Interviewer: What surface of the target does this binder cover?

Designer: The target is a bacterial protein of the nuclear transport factor 2 family. The binder covers a short stretch of strand, loops rich in aromatic side chains, and helices bearing arginines and lysines. All structures and binding outcomes here are computed, not measured.

Interviewer: The target's sequence is: MDFESLIKKMTRAAVQGNGSTVVDCFTVDGVYHDVFYGDFTGRNIARMIEDYFHRDGKNFRWDIFDPVEQRNKGYARYVFSYDSRLKNFENKRAIFEGVAICTLSNGKISDYREIATATTGLALMGFPPAKISKFVAREADALVKRPESASHLTTSSTRS

The starting design, an 87-residue minibinder, is: MNEKLEELFKKEQRLLELIEKIRKAKDPEEKKRLKQEFQDVLDEFRAKLYFEFDLGMEDYTEEDEKFIDWLMKELEKIKKAKEELNS

The two are predicted to dock like this:
């Protein structure tokens, strides 16, 4: 399946709460890196969709724009939105923009990552600034631990 | 301790137990089954820790926050142990 069809199938299935179809878009040990819930591997991606996405939100919309593919990589810009079911934040409409970043293998996704405006979504839901700051600190810690960041850290002290 | 935090701590203990079982397993199919259970528990532990507790979806005390911070550090140790099991 080409990347445009694949990413549109995966995101449509996620919106519909169809976890088995989402998993079918991934390789057997494929990983979904979610900005809120962390990583889900293989068949557990279905649990992420059904037990977390659809537990914590409703009235999902996920629109894909400008899909591009080169070699084993696929990129697509998106707008994603839902009404919150979170305790203390019920019915707030969260909107995110982002870029889906997929590694592809044999017409399936082996790695799904995204760069998303997660903090704007938290703000729209009404999270207090202290909680948003904790989320930012967690994201910063995760980023500096990625192998891709290692050479960026060797030219400046991370601790004194 | 918060009842939900106690449940999360039980998952942390199960992850440590599964690491030891995987180390001792000699049957390849048993090892594969244990690794799958480990991955299932790890994904759920991380999701609950990150979203329900670290993002503060529950009201909790300053003592609970310290325990949550400790669990975040334990998650890093567990991830390192997982990598060593696969090497």
């Amino acid at each position: 399946m080409d990347f445009e069809s694949l990413i549109k199938k995966m995101t449509r299935a996620a919106v519909q709460g169809n976890g088995s179809t989402v998993v079918d878009c991934f390789t057997v040990d494929g990983v979904y890196h979610d900005v809120f819930y962390g990583d889900f591997t293989g068949r557990n991606i279905a649990r992420m969709i059904e037990d977390y996405f659809h537990r914590d939100g409703k009235n999902f919309r996920w629109d894909i724009f400008d899909p591009v593919e080169q070699r084993n990589k696929g990129y697509a810009r998106y707008v994603f939105s839902y009404d919150s079911r979170l305790k203390n934040f019920e019915n707030k409409r969260a909107i995110f923009e982002g870029v889906a970043i997929c590694t592809l293998s044999n017409g399936k996704i082996s790695d799904y990552r995204e760069i998303a405006t997660a903090t704007t979504g938290l703000a729209l839901m009404g999270f207090p600034p202290a909680k948003i700051s904790k989320f930012v600190a967690r994201e910063a810690d995760a980023l500096v631990k990625r192998p891709e960041s290692a050479s960026h850290l060797t030219t400046s002290s991370t601790r004194s | 301790m918060n009842e939900k935090l106690e449940e999360l701590f039980k998952k942390e203990q199960r992850l440590l137990e599964l690491i030891e079982k995987i180390r001792k397993a000699k049957d390849p199919e048993e090892k594969k089954r244990l690794k799958q259970e480990f991955q299932d528990v790890l994904d759920e532990f991380r999701a609950k820790l990150y979203f329900e507790f670290d993002l503060g979806m529950e009201d909790y005390t300053e003592e609970d926050e310290k325990f949550i911070d400790w669990l975040m550090k334990e998650l890093e140790k567990i991830k390192k142990a997982k990598e060593e099991l696969n090497s």

How do they meet?

Designer: Mostly through the binder's second helix, with further contacts from the following loop and the third helix. Each candidate is compared with the incumbent, the best design so far.

Interviewer: What happens with L55->S?

Designer: The binder's L55, at the end of the second helix, rests against the target's F36 and F135. With serine, the modelled interface deteriorates sharply. S55 touches the target's F127 instead, neighbouring contacts rearrange, and the binder's Q39 and D43 lose contacts with the target's T41. A small polar side chain probably cannot cover this aromatic patch as leucine does.

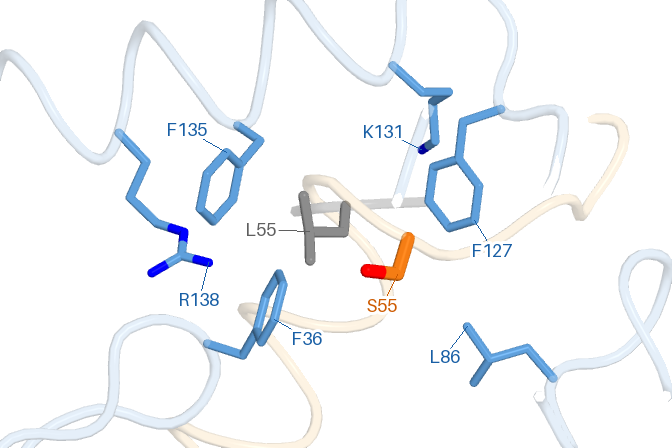
L55->S, with the old side chain in gray, the new one in orange, and target residues including F36, F127 and F135 in blue. The close-ups each come from a single predicted structure, whose polar contacts are dashed; the text goes by what most predictions agree on, which may be fewer bonds.

Interviewer: And E52->D?

Designer: E52, in the binder's second helix, forms a salt bridge with the target's R55. This replacement is expected to help, and the candidate becomes the incumbent. D52 keeps the bridge, while the binder's E44 gains a hydrogen bond to the target's Y52, and its D54 a backbone hydrogen bond to the target's K134. The shorter acid may let the helix settle better while preserving the charge pair.

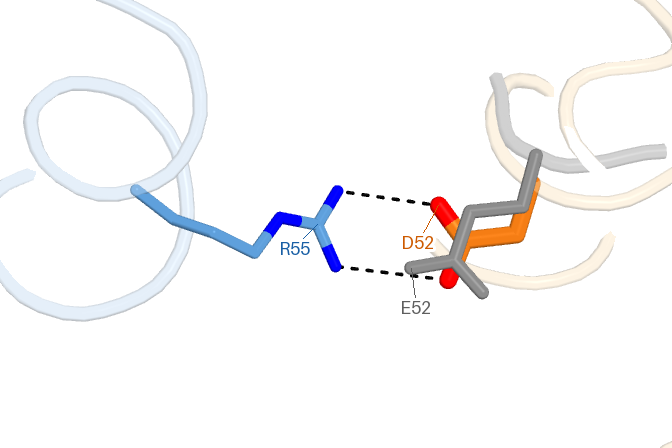
E52->D beside the target's R55.

Interviewer: With D52 carried forward, what does G56->D do?

Designer: G56, in the binder's loop after that helix, makes a backbone hydrogen bond with the target's K131. Aspartate is expected to hurt badly. The candidate cannot be placed reliably on the target, so there are no new contacts to interpret. One possibility is that a charged group is poorly accommodated beside the nearby hydrophobic surface.

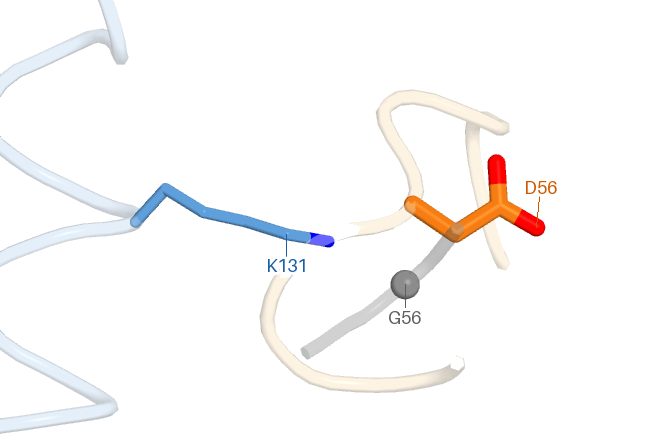
G56->D with the target's K131.

Interviewer: How about A47->K?

Designer: The binder's A47, on the second helix, nestles against the target's Y37, F40 and Y52. The modelled interface deteriorates severely with lysine. No dependable arrangement of the complex emerges, but a space that suits a methyl group plausibly has no room for a long, charged side chain.

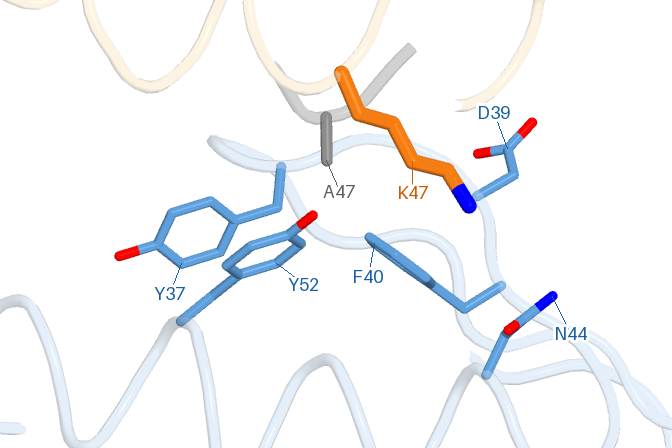
A47->K among target residues including Y37, F40 and Y52.

Interviewer: What about its neighbour, with R46->K?

Designer: The binder's R46 lies against the target's D39 and hydrogen bonds to that strand residue's backbone. The replacement is expected to hurt greatly. K46 forms a salt bridge with D39, but the backbone bond is gone. Arginine's broad guanidinium group seems to offer a bonding geometry that positive charge alone cannot supply.

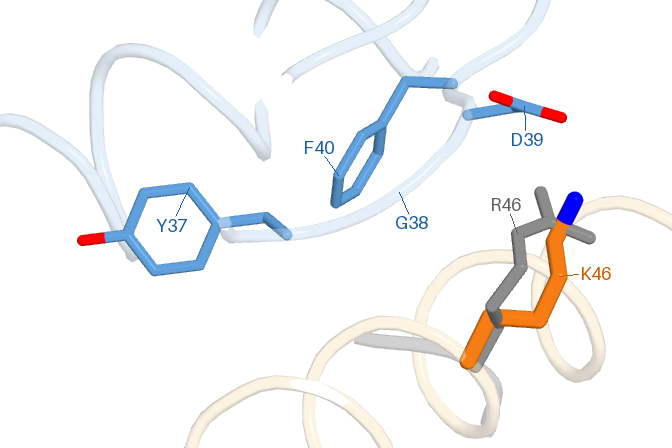
R46->K alongside the target's Y37, G38, D39 and F40.

Interviewer: How does D40->E fare?

Designer: D40, earlier in the binder's second helix, has a salt bridge to the target's R43, a hydrogen bond to its N44 and a backbone hydrogen bond with its R47. Here the modelled interface deteriorates markedly. E40 merely leans on N44. The binder's Q36 also leaves the target's R43, and the hydrogen bonds gained with D52 disappear. The extra methylene probably pushes the carboxylate out of register with its partners.

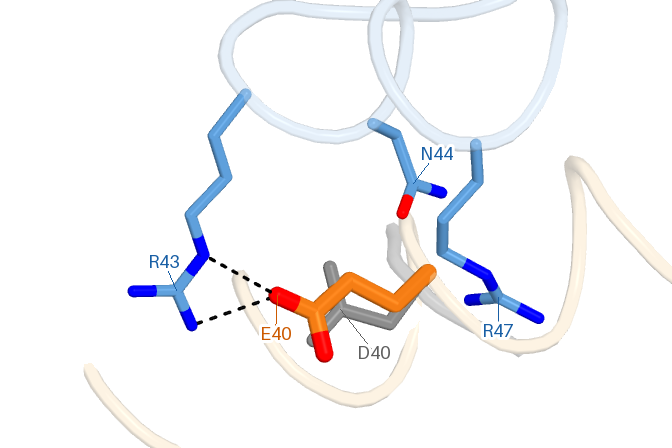
D40->E with the target's R43, N44 and R47.

Interviewer: What comes of D52->M?

Designer: The incumbent's D52 pairs with the target's R55. Methionine is expected to hurt a great deal. M52 finds no lasting contact, and although new contacts appear elsewhere, the binder's Q36 and Q39 let go of the target's R43 and T41. Taken with the glutamate comparison, this suggests the position needs a negative charge, preferably on a short side chain.

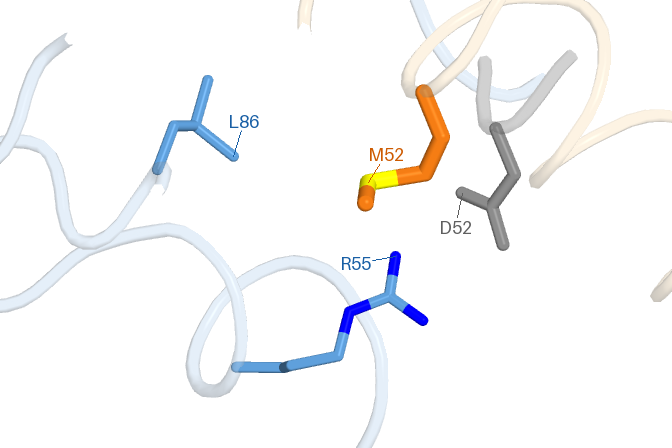
D52->M near the target's R55 and L86.

Interviewer: And G56->W?

Designer: The binder's glycine has its backbone hydrogen bond with the target's K131. With tryptophan, the modelled interface deteriorates steeply. W56 reaches the target's L86 and F127, and the binder's M57 takes over the bond to K131. Farther away, however, the binder's Q39 and D43 lose their hydrogen bonds to the target's T41. Accommodating this particularly large ring may shift the helix away from the strand.

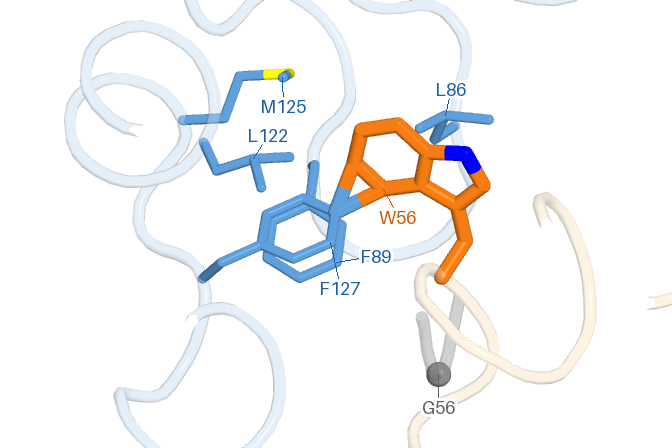
G56->W, with the old binder laid onto the new pose, near target residues including L86, F89 and F127.

Interviewer: What is the prediction for F51->H?

Designer: F51, on the binder's second helix, sits against the target's F36, Y37 and L86. Histidine is expected to hurt substantially. H51 keeps Y37 and gains a hydrogen bond to the target's D56, but loses F36 and L86. The binder's D54 also loses its backbone bond with the target's K134. The new polar contact apparently cannot repay the lost hydrophobic packing.

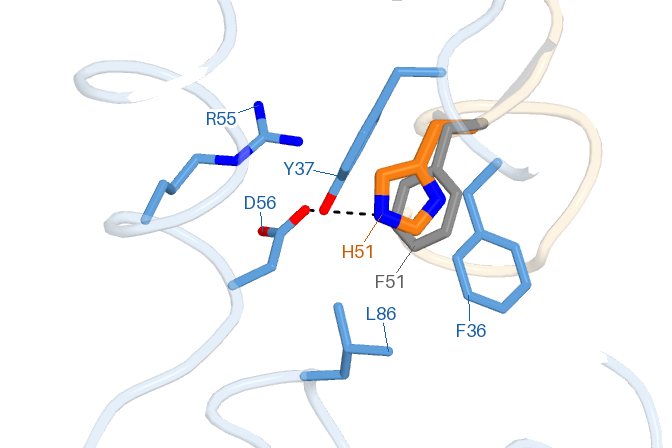
F51->H among target residues including F36, Y37, D56 and L86.

Interviewer: What does E44->D do?

Designer: In the incumbent, E44 on the second helix touches the target's Y52 and hydrogen bonds to it. The modelled interface improves, making this candidate the incumbent. D44 keeps that hydrogen bond and lies against the target's R47, forming a salt bridge. The binder's K48 gains a hydrogen bond to Y52 too, and no longer sits close to the like charge of the target's R55. The shorter acid likely organizes this charged cluster better.

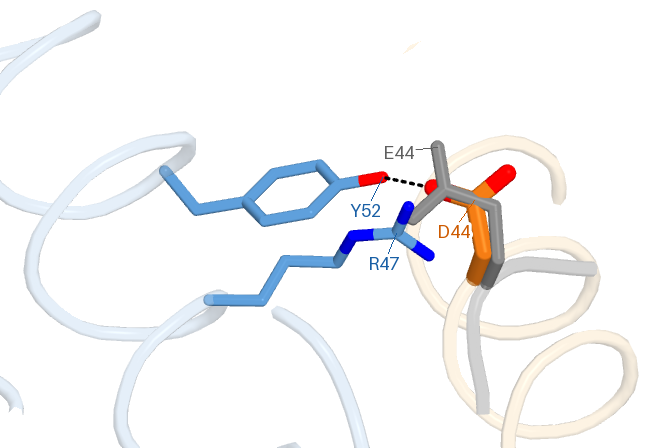
E44->D with the target's R47 and Y52.

Interviewer: Carrying both D44 and D52, how does F51->Y fare?

Designer: The binder's phenylalanine again contacts the target's F36, Y37 and L86. Tyrosine is expected to hurt severely. Y51 retains those partners, and the binder's D54 even gains a salt bridge with the target's R138, so the contacts do not explain the result. As with histidine, a polar group may be costly in this hydrophobic site.

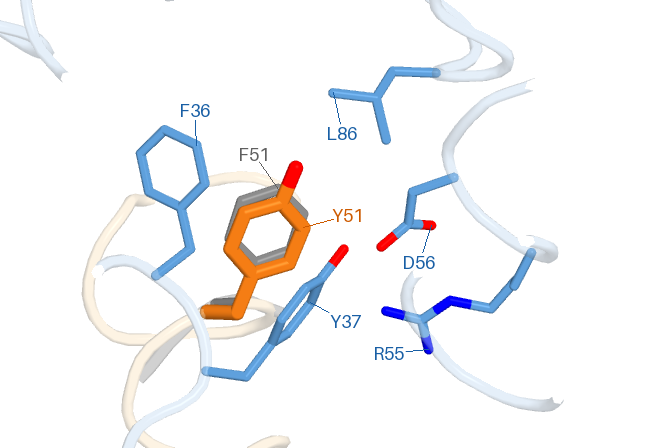
F51->Y among target residues including F36, Y37 and L86.

Interviewer: What about G56->A?

Designer: The incumbent's G56 still makes the backbone bond with the target's K131. The modelled interface holds roughly level, so the incumbent stays. A56 only grazes the target's F127. The binder's M57 picks up the K131 bond but leaves the target's F89 and F127, while its L55 gains the target's L122. Gains and losses around the loop may cancel.

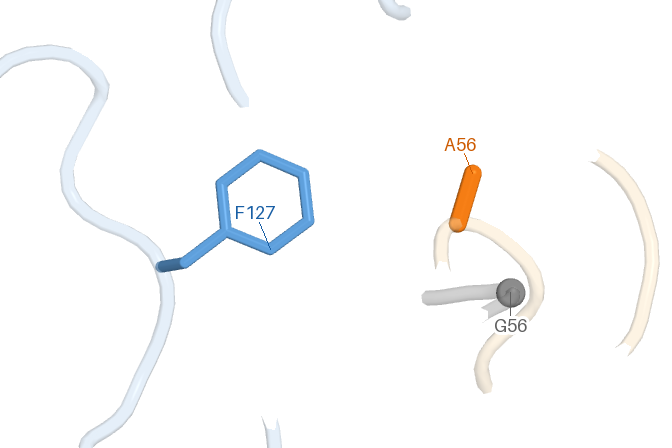
G56->A beside the target's F127.

Interviewer: And M57->F?

Designer: M57, in the same binder loop, rests on the target's F89 and F127. This replacement is expected neither to help nor to hurt, and is not kept. F57 holds those contacts and adds the target's L86. Either hydrophobic side chain seems to cover the patch adequately.

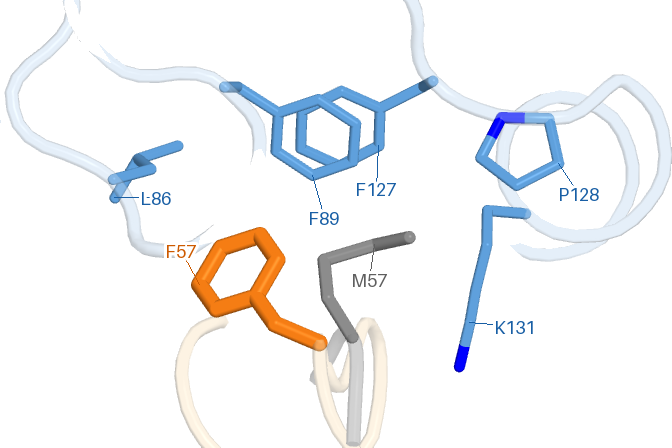
M57->F near target residues including L86, F89 and F127.

Interviewer: What happens with D54->S?

Designer: D54, late in the binder's second helix, has a salt bridge and a backbone hydrogen bond with the target's K134. The modelled interface is about as good with serine, and the incumbent stands. S54 just brushes the target's K131 and K134, and the binder's M57 loses its aromatic partners. However, the binder's E65 now pairs with K134, which may compensate.

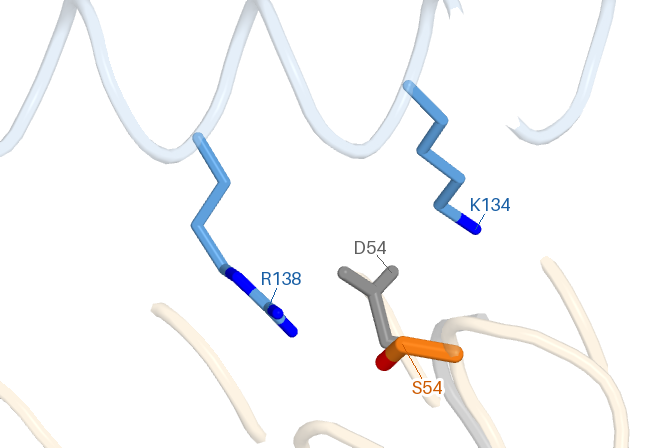
D54->S with the target's K134 and R138.

Interviewer: How about G56->F?

Designer: The starting point is again the binder's glycine, bonded through the backbone to the target's K131. Little overall change is expected, so glycine stays. F56 spreads over the target's L86, K87, F89 and F127, while the binder's M57 gives up F89 and F127 and bonds to K131. The ring seems largely to take over methionine's role. Bulk alone therefore cannot explain the tryptophan result, though that candidate also lacks D44.

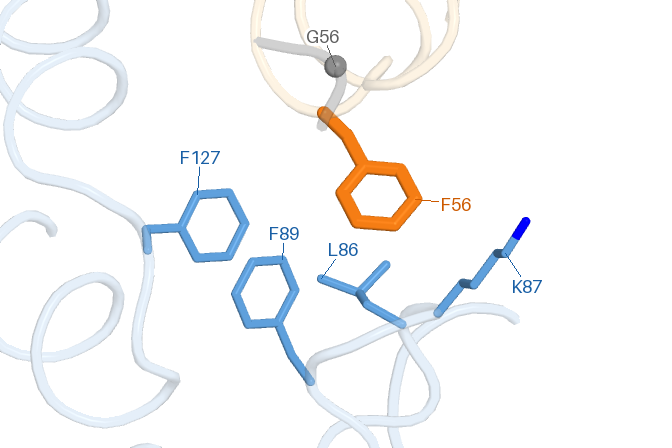
G56->F against the target's L86, K87, F89 and F127.

Interviewer: Which design comes out best overall?

Designer: The one carrying E44->D and E52->D. Its modelled interface improves greatly on the starting design and is predicted with confidence. Its sequence is: MNEKLEELFKKEQRLLELIEKIRKAKDPEEKKRLKQEFQDVLDDFRAKLYFDFDLGMEDYTEEDEKFIDWLMKELEKIKKAKEELNS

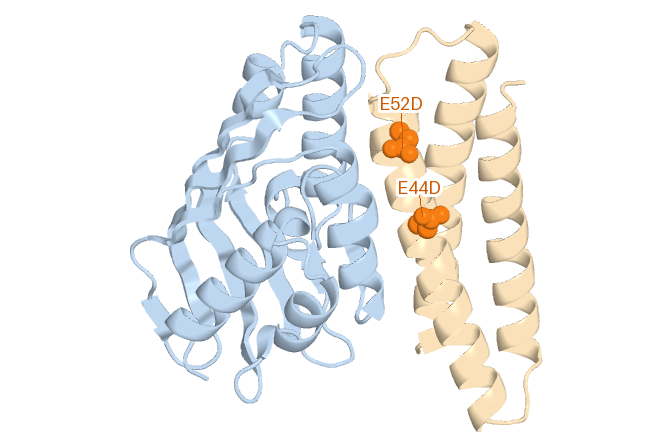
The whole final complex, with the target in pale blue, the binder in pale orange, and the changed side chains D44 and D52 as orange spheres.

Interviewer: So what does this target want from a binder?

Designer: The predictions favor a helix with short acids facing the target's arginines: binder D40, D44 and D52 against target R43, R47 and R55, respectively. Aspartate is preferred to glutamate at each. Along the target's strand, they favor arginine over lysine at binder position 46. The binder's D43 also bonds to that strand's backbone, though no candidate tests it.

Against the aromatic surface, they favor a small alanine at binder position 47, phenylalanine at 51 and leucine at 55. There is more freedom nearby, where the binder tolerates serine at 54, alanine or phenylalanine at 56, and phenylalanine at 57.

In the binder, the predictions argue against lysine at 47, polar rings at 51, losing the acid at 52, serine at 55, and aspartate or tryptophan at 56. They also caution against gaining a local contact while the helix loses its hold on the target's strand.